A binder for this site on the WYL domain-containing protein from Alphaproteobacteria faces a mixed chemical problem. The target's strands and loops place aromatic and aliphatic side chains, which favor burial, beside charged groups and backbone amides, which need water or a polar partner.

Target sequence: MPSVTFEAFRQAIVSKKQIVCTYHGLIREVCPHTLGYNQAGGEQALVFQFAGQSSKGLPPGGEWRCLDLSQVNSVSARDGQWHTAPNHSLPQTCVARVTAEVSH

Starting design, a 63-residue minibinder: SEFFTEEEYEEAKRIMYQFMRENGQKYSSPEEMKAELMKKYPDYSPIFERFFKEFGFLFAKND

Folding the sequences together gives this model.
């Protein structure tokens, strides 16, 4: 049964909304792109982080992140500019069993 | 020369994509993942090298 966080990310993908959340104790501002499960059945999301905090720094313009949704807290969705990168359609290393993907 | 059929290219792409989705979080770098992929499927290594060089992929970390 999907978590409340998983459903929030699903809805944000469907509506192309930004997500603000806490991950590994750091506030993240992300555009979720792909949602599903890893090989072990854990809930995973491929997101483009365009702002907020990062333990090793965030490059100008943002960077792709693979979120373990069990470690995501304080989720809120909001309207805003959609952020992505030119490589959004390439094969990805985050989500093994895809449930939802943002449309372009 | 290294010629592959269209079917072999498509099979190599399927193998690479599935490997990345299933195993990508096991590695600390794209280089480590590429090396393991080529070790497991050596017959397709020329195709994988071309894909990594020309097309790339989305290596997303969990930090």
């Amino acid at each position: 049964m999907p978590s409340v966080t998983f459903e929030a990310f699903r809805q944000a993908i469907v509506s192309k909304k930004q997500i603000v959340c806490t991950y590994h104790g750091l506030i993240r501002e992300v555009c979720p792109h792909t949602l599903g499960y890893n090989q072990a059945g854990g809930e995973q999301a491929l997101v483009f982080q365009f702002a907020g905090q990062s333990s090793k720094g965030l490059p100008p313009g943002g960077e792709w992140r693979c979120l373990d949704l069990s470690q995501v807290n304080s989720v809120s969705a909001r309207d805003g500019q959609w952020h992505t990168a030119p490589n959004h359609s390439l094969p990805q290393t985050c989500v093994a069993r895809v449930t939802a993907e943002v449309s372009h | 020369s290294e010629f592959f059929t269209e079917e072999e290219y498509e099979e190599a792409k399927r193998i690479m994509y599935q490997f990345m989705r299933e195993n990508g979080q096991k590695y600390s770098s794209p280089e480590e993942m590429k090396a393991e992929l080529m070790k497991k499927y050596p017959d397709y290594s020329p195709i994988f090298e071309r894909f990594f060089k020309e097309f790339g992929f989305l290596f997303a970390k969990n930090d």

Nothing here is measured in a lab: every structure and every outcome is computed. Each step makes one substitution in the current lead, the best design so far.

Problem: True or false: E22L weakens the binder's predicted hold on the target.

Solution: True, it is predicted to become far weaker. In helix 1, the binder's E22 lies against the target's Q39, whereas the leucine variant cannot be placed reliably. Leucine may be a poor neighbor for that polar amide. The starting design remains the current lead.

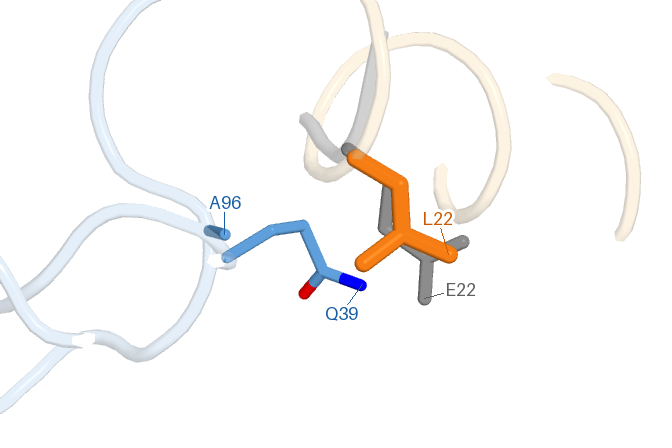
E22L is overlaid on the earlier pose near target Q39 and A96, with the old side chain gray, the new one orange and target residues blue. In every panel, a dashed line is a polar contact in that particular model; only those that persist from model to model count as bonds in the text.

Problem: Rate F57T as a modification to binding.

Solution: Very harmful, by prediction. The binder's loop residue F57 rests on target T93, and with threonine no dependable complex emerges. A small polar side chain may fail to support the loop as the ring does.

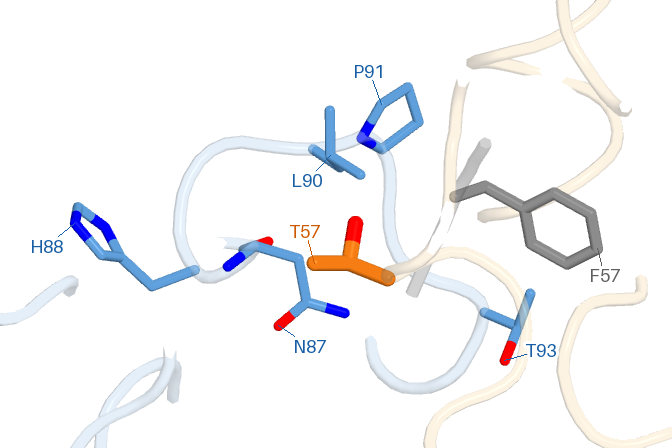
F57T is overlaid on the earlier pose beside target N87, H88, L90, P91 and T93.

Problem: Summarize the binding consequence of G56W.

Solution: Greatly reduced binding is expected. The binder's G56, in a loop, only grazes target L90 and P91, and the tryptophan variant has no clear placement. The loop may need glycine's backbone freedom, or may lack room for so large a ring.

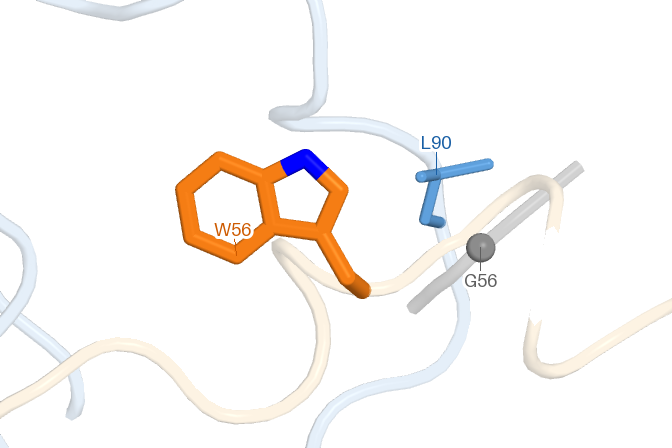
G56W is overlaid on the earlier pose beside target L90.

Problem: Would the R21L variant be a stronger or a weaker candidate for binding?

Solution: Far weaker, the prediction suggests. From helix 1, the binder's R21 leans on target A96 and hydrogen-bonds to its backbone. Leucine lacks arginine's reach and polar tip, a plausible cause, although the variant's position is too uncertain to confirm it.

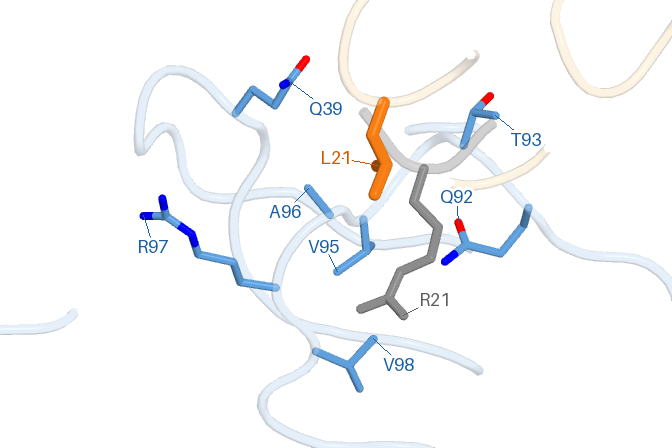
R21L is shown with target residues including Q39, Q92, V95 and A96.

Problem: What does M38Y do to the binder's affinity?

Solution: It raises the predicted affinity. Neither methionine nor tyrosine at this helix 2 position keeps contact with the target, and binder F57 loses its packing against target T93, so the contacts do not explain the gain. M38Y is carried forward.

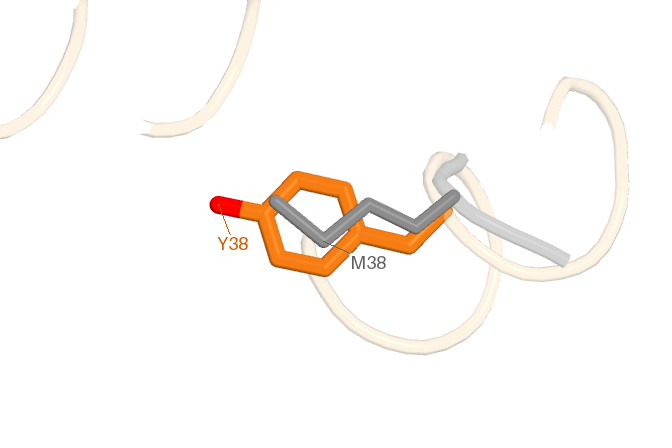
M38Y is shown with no target residue near enough to draw.

Problem: Would the L58I variant be preferred over the current lead for engaging the target?

Solution: Yes, it is modeled to bind better. Like leucine, isoleucine in this binder loop nestles against target L46, W64 and Q92 and pairs its backbone with those of P91 and T93. It also reaches target H88 and L90, though a further hydrogen bond to T93 disappears. Elsewhere, binder Y17 gains the target's L90 and S89 backbone, and binder R21 meets target V95, while binder M33 leaves target T93. Branching closer to the backbone may fit this partly nonpolar patch better. L58I joins M38Y in the current lead.

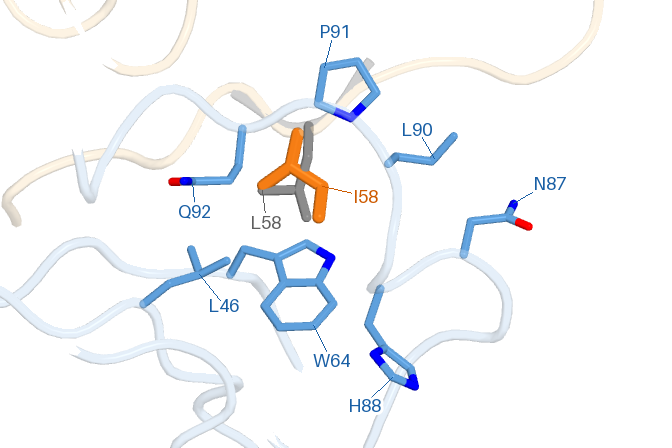
L58I is shown among target L46, W64, N87, H88, L90, P91 and Q92.

Problem: True or false: F55I makes the design a weaker binder.

Solution: False, it is predicted to become stronger. Either residue in helix 3 merely brushes target L90. However, binder M33, F57 and I58 all recover interactions with target T93, while binder Y17 gives up its new contacts and binder M20 leaves target Q92. The benefit may be indirect, through how the binder settles around T93. F55I is kept as well.

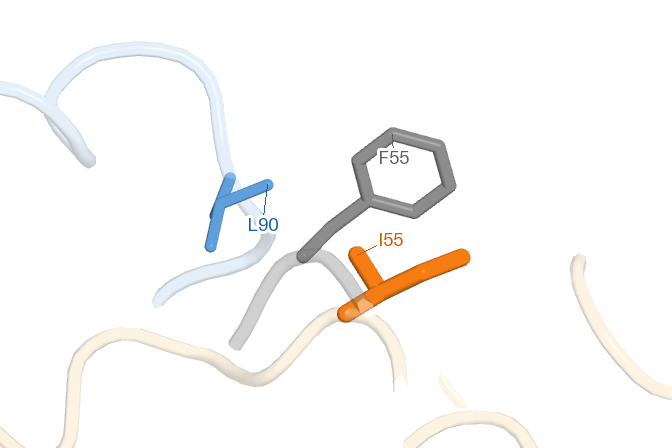
F55I is shown beside target L90.

Problem: Rate F59I as a modification to binding.

Solution: Very harmful, as computed. The binder's loop residue F59 skims target T93, while isoleucine skims target W64. Neighboring loop residues gain contacts, but binder M33 and F57 both come away from T93. The ring may help organize the loop despite touching the target so lightly.

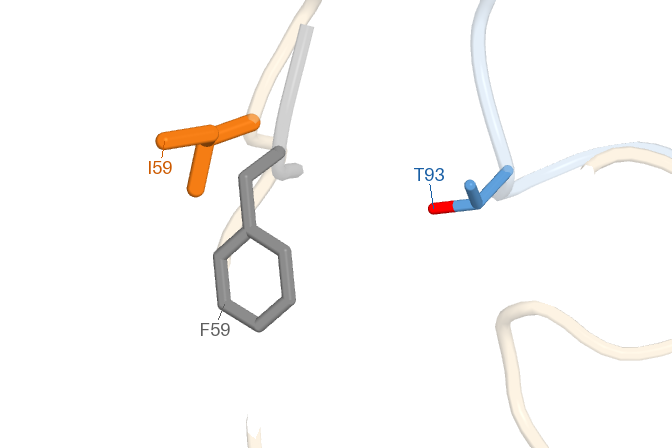
F59I is shown beside target T93.

Problem: Summarize the binding consequence of R21Y.

Solution: Predicted binding is sharply reduced. In the current lead, R21 only skirts the target stretch from Q92 to A96. Tyrosine presses against target Q39, V95 and A96, but binder M20 loses target P91 and binder I58 loses a hydrogen bond to target T93. Since leucine also fares badly, this position seems to favor a flexible, charged side chain over extra packing.

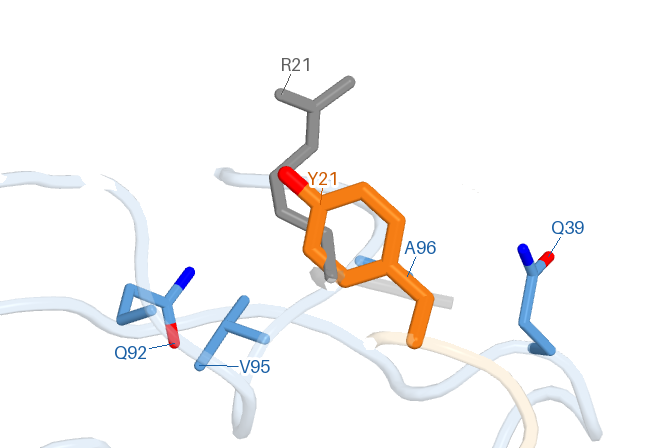
R21Y is shown with target Q39, Q92, V95 and A96.

Problem: Would the M20A variant be a stronger or a weaker candidate for binding?

Solution: Much weaker, according to the prediction. The binder's M20 extends from helix 1 onto target P91 and T93, whereas alanine scarcely reaches Q92 and T93. The lost nonpolar cover probably outweighs gains elsewhere, including a backbone hydrogen bond between binder R21 and target Q92.

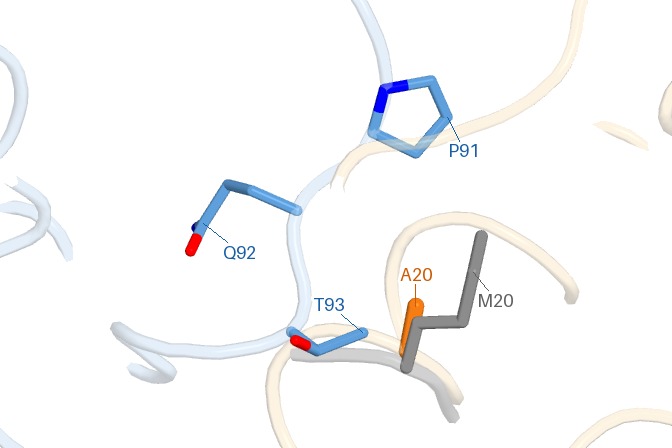
M20A is shown with target P91, Q92 and T93.

Problem: What does D63I do to the binder's affinity?

Solution: Nothing meaningful; computed affinity holds steady. The binder's terminal D63 forms a salt bridge with target R65, touches K56, and hydrogen-bonds through its backbone to R28, S54 and S55. Isoleucine loses the bridge and the serine bonds, but keeps target R28 and K56 and meets R65 through packing and a backbone hydrogen bond. The side-chain charge appears dispensable, though the current lead retains D63.

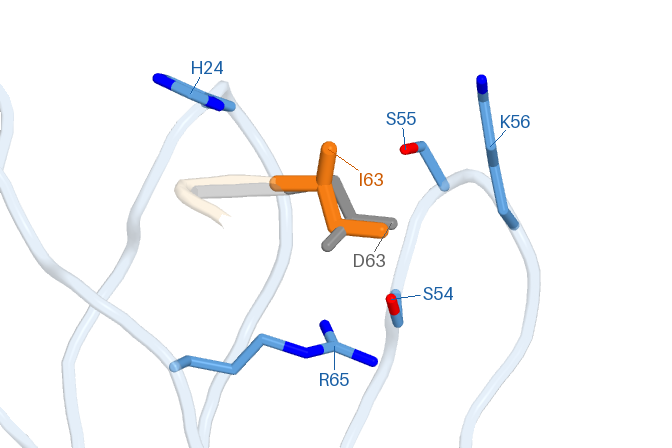
D63I is shown with target H24, S54, S55, K56 and R65.

Problem: Would the I58H variant be preferred over the current lead for engaging the target?

Solution: No, the current lead is expected to bind far better. Binder I58 sits among target L46, W64, N87, H88 and Q92, with its backbone bonded to P91 and T93. Histidine yields no trustworthy arrangement, suggesting that a flat polar ring is ill suited to a pocket that accepts leucine and isoleucine.

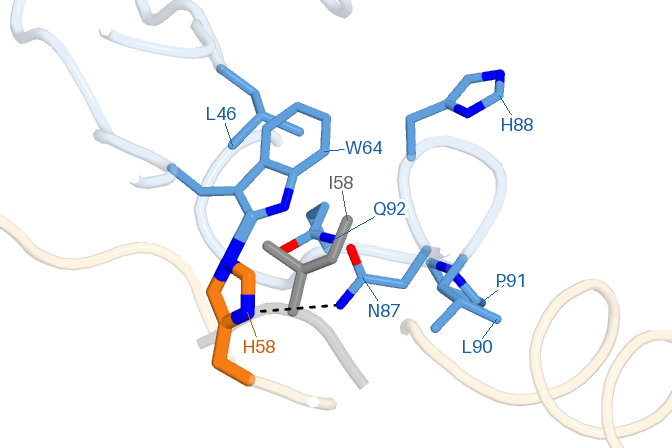
I58H is shown among target L46, W64, N87, H88, L90, P91 and Q92.

Problem: True or false: E22R makes the design a weaker binder.

Solution: False; its predicted binding barely shifts. Arginine lies against target Q39 just as glutamate does. Because charge reversal is tolerated and leucine is not, binder position 22 probably needs a long polar side chain, whatever its charge. The current lead keeps E22.

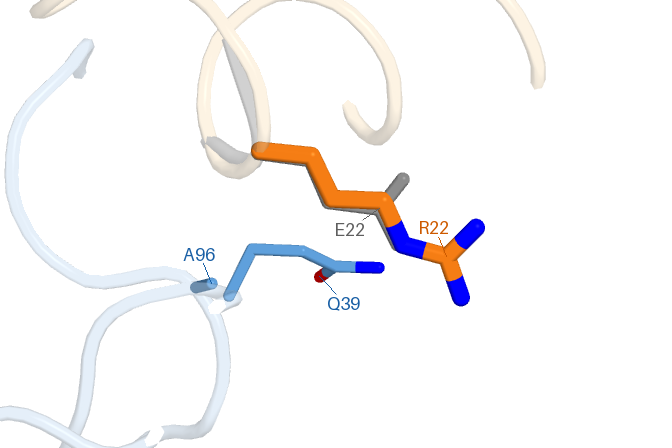
E22R is shown with target Q39 and A96.

Problem: Rate A60M as a modification to binding.

Solution: Severely harmful, as modeled. The binder's loop residue A60 fits against target R65 and C66, with a backbone hydrogen bond to T93. Methionine preserves these and adds target W64, and binder Y17 and M20 gain contacts too. Yet binder E22, Q25 and M33 lose their packing against target Q39, C66 and T93, respectively, so the added bulk may tilt the binder.

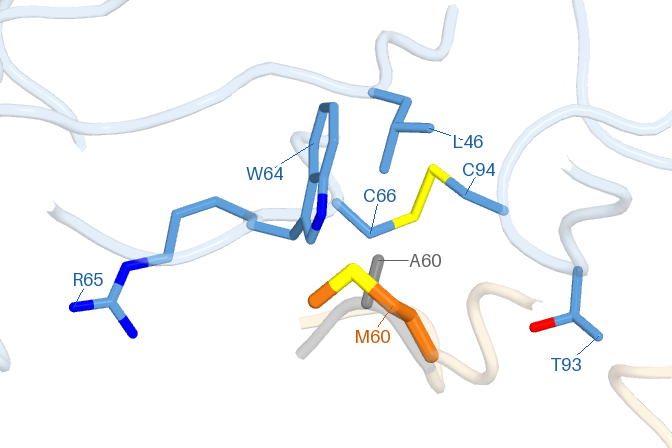
A60M is shown with target L46, W64, R65, C66, T93 and C94.

Problem: Summarize the binding consequence of D63E.

Solution: Essentially unaltered binding is predicted. Glutamate at the binder's terminus keeps the salt bridge to target R65 and adds one to target K56, but loses the hydrogen bonds to target S54 and S55. The trade may be even, or this chain end may matter little. D63 stays.

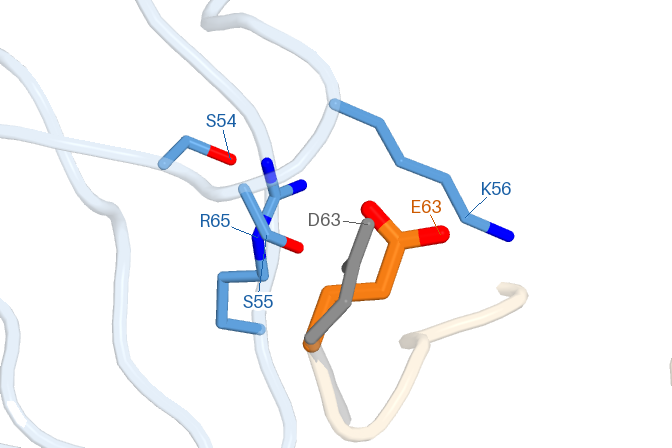
D63E is shown with target S54, S55, K56 and R65.

Problem: Would the F51L variant be a stronger or a weaker candidate for binding?

Solution: Weaker, by prediction. From helix 3, the binder's F51 rests on target P91, while leucine makes no lasting target contact. Binder F57 also slips off target T93, although binder M20 gains target Q92. Aromatic rings pack well against proline, which may explain the preference. F51 is retained.

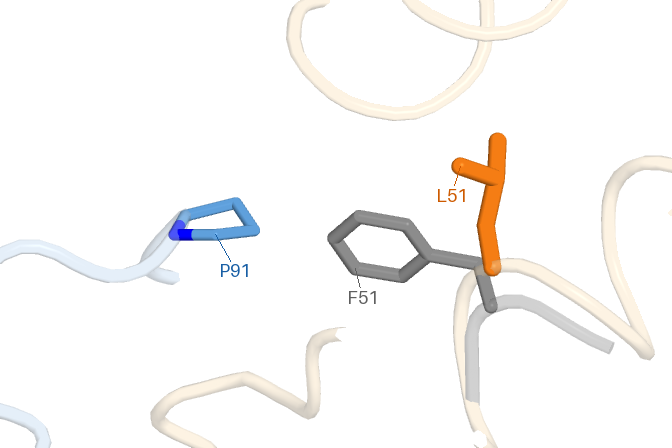
F51L is shown beside target P91.

The best design overall combines M38Y, F55I and L58I. It has a confidently modeled interface and is predicted to bind far better than the start.

Final sequence: SEFFTEEEYEEAKRIMYQFMRENGQKYSSPEEMKAELYKKYPDYSPIFERFFKEIGFIFAKND

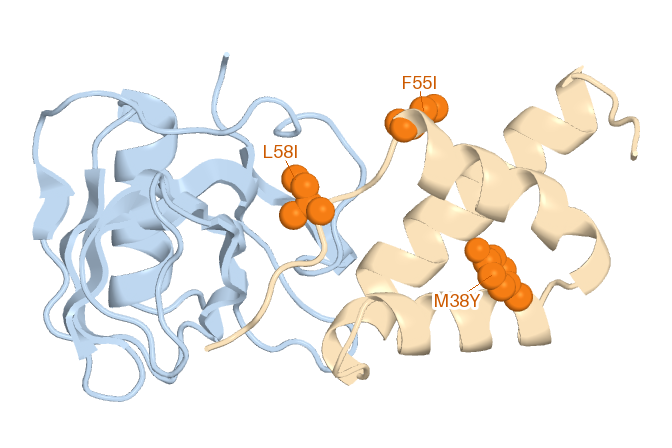
The whole final complex shows the target in pale blue and the binder in pale orange, with the M38Y, F55I and L58I side chains as orange spheres.

The predictions favor a binder that grips the target's P91 to T93 loop and the nearby strand from W64 to C66. The binder's I58, A60 and K61 supply backbone hydrogen bonds, with an aliphatic side chain, preferably isoleucine, at 58 and a small one at 60. Binder Y17, M20, M33, F51 and F57 surround target P91 and T93 with large, mostly nonpolar groups, while binder Q25 hydrogen-bonds to the T93 backbone.

Elsewhere on the binder, the predictions favor tyrosine at 38, isoleucine at 55, glycine at 56, phenylalanine at 59 and arginine at 21, despite little direct contact. Position 22 suits a long polar residue of either charge, and 63 is tolerant. They argue against shrinking 20, removing the rings at 51, 57 or 59, adding bulk at 56 or 60, placing histidine at 58, or making 21 or 22 more hydrophobic.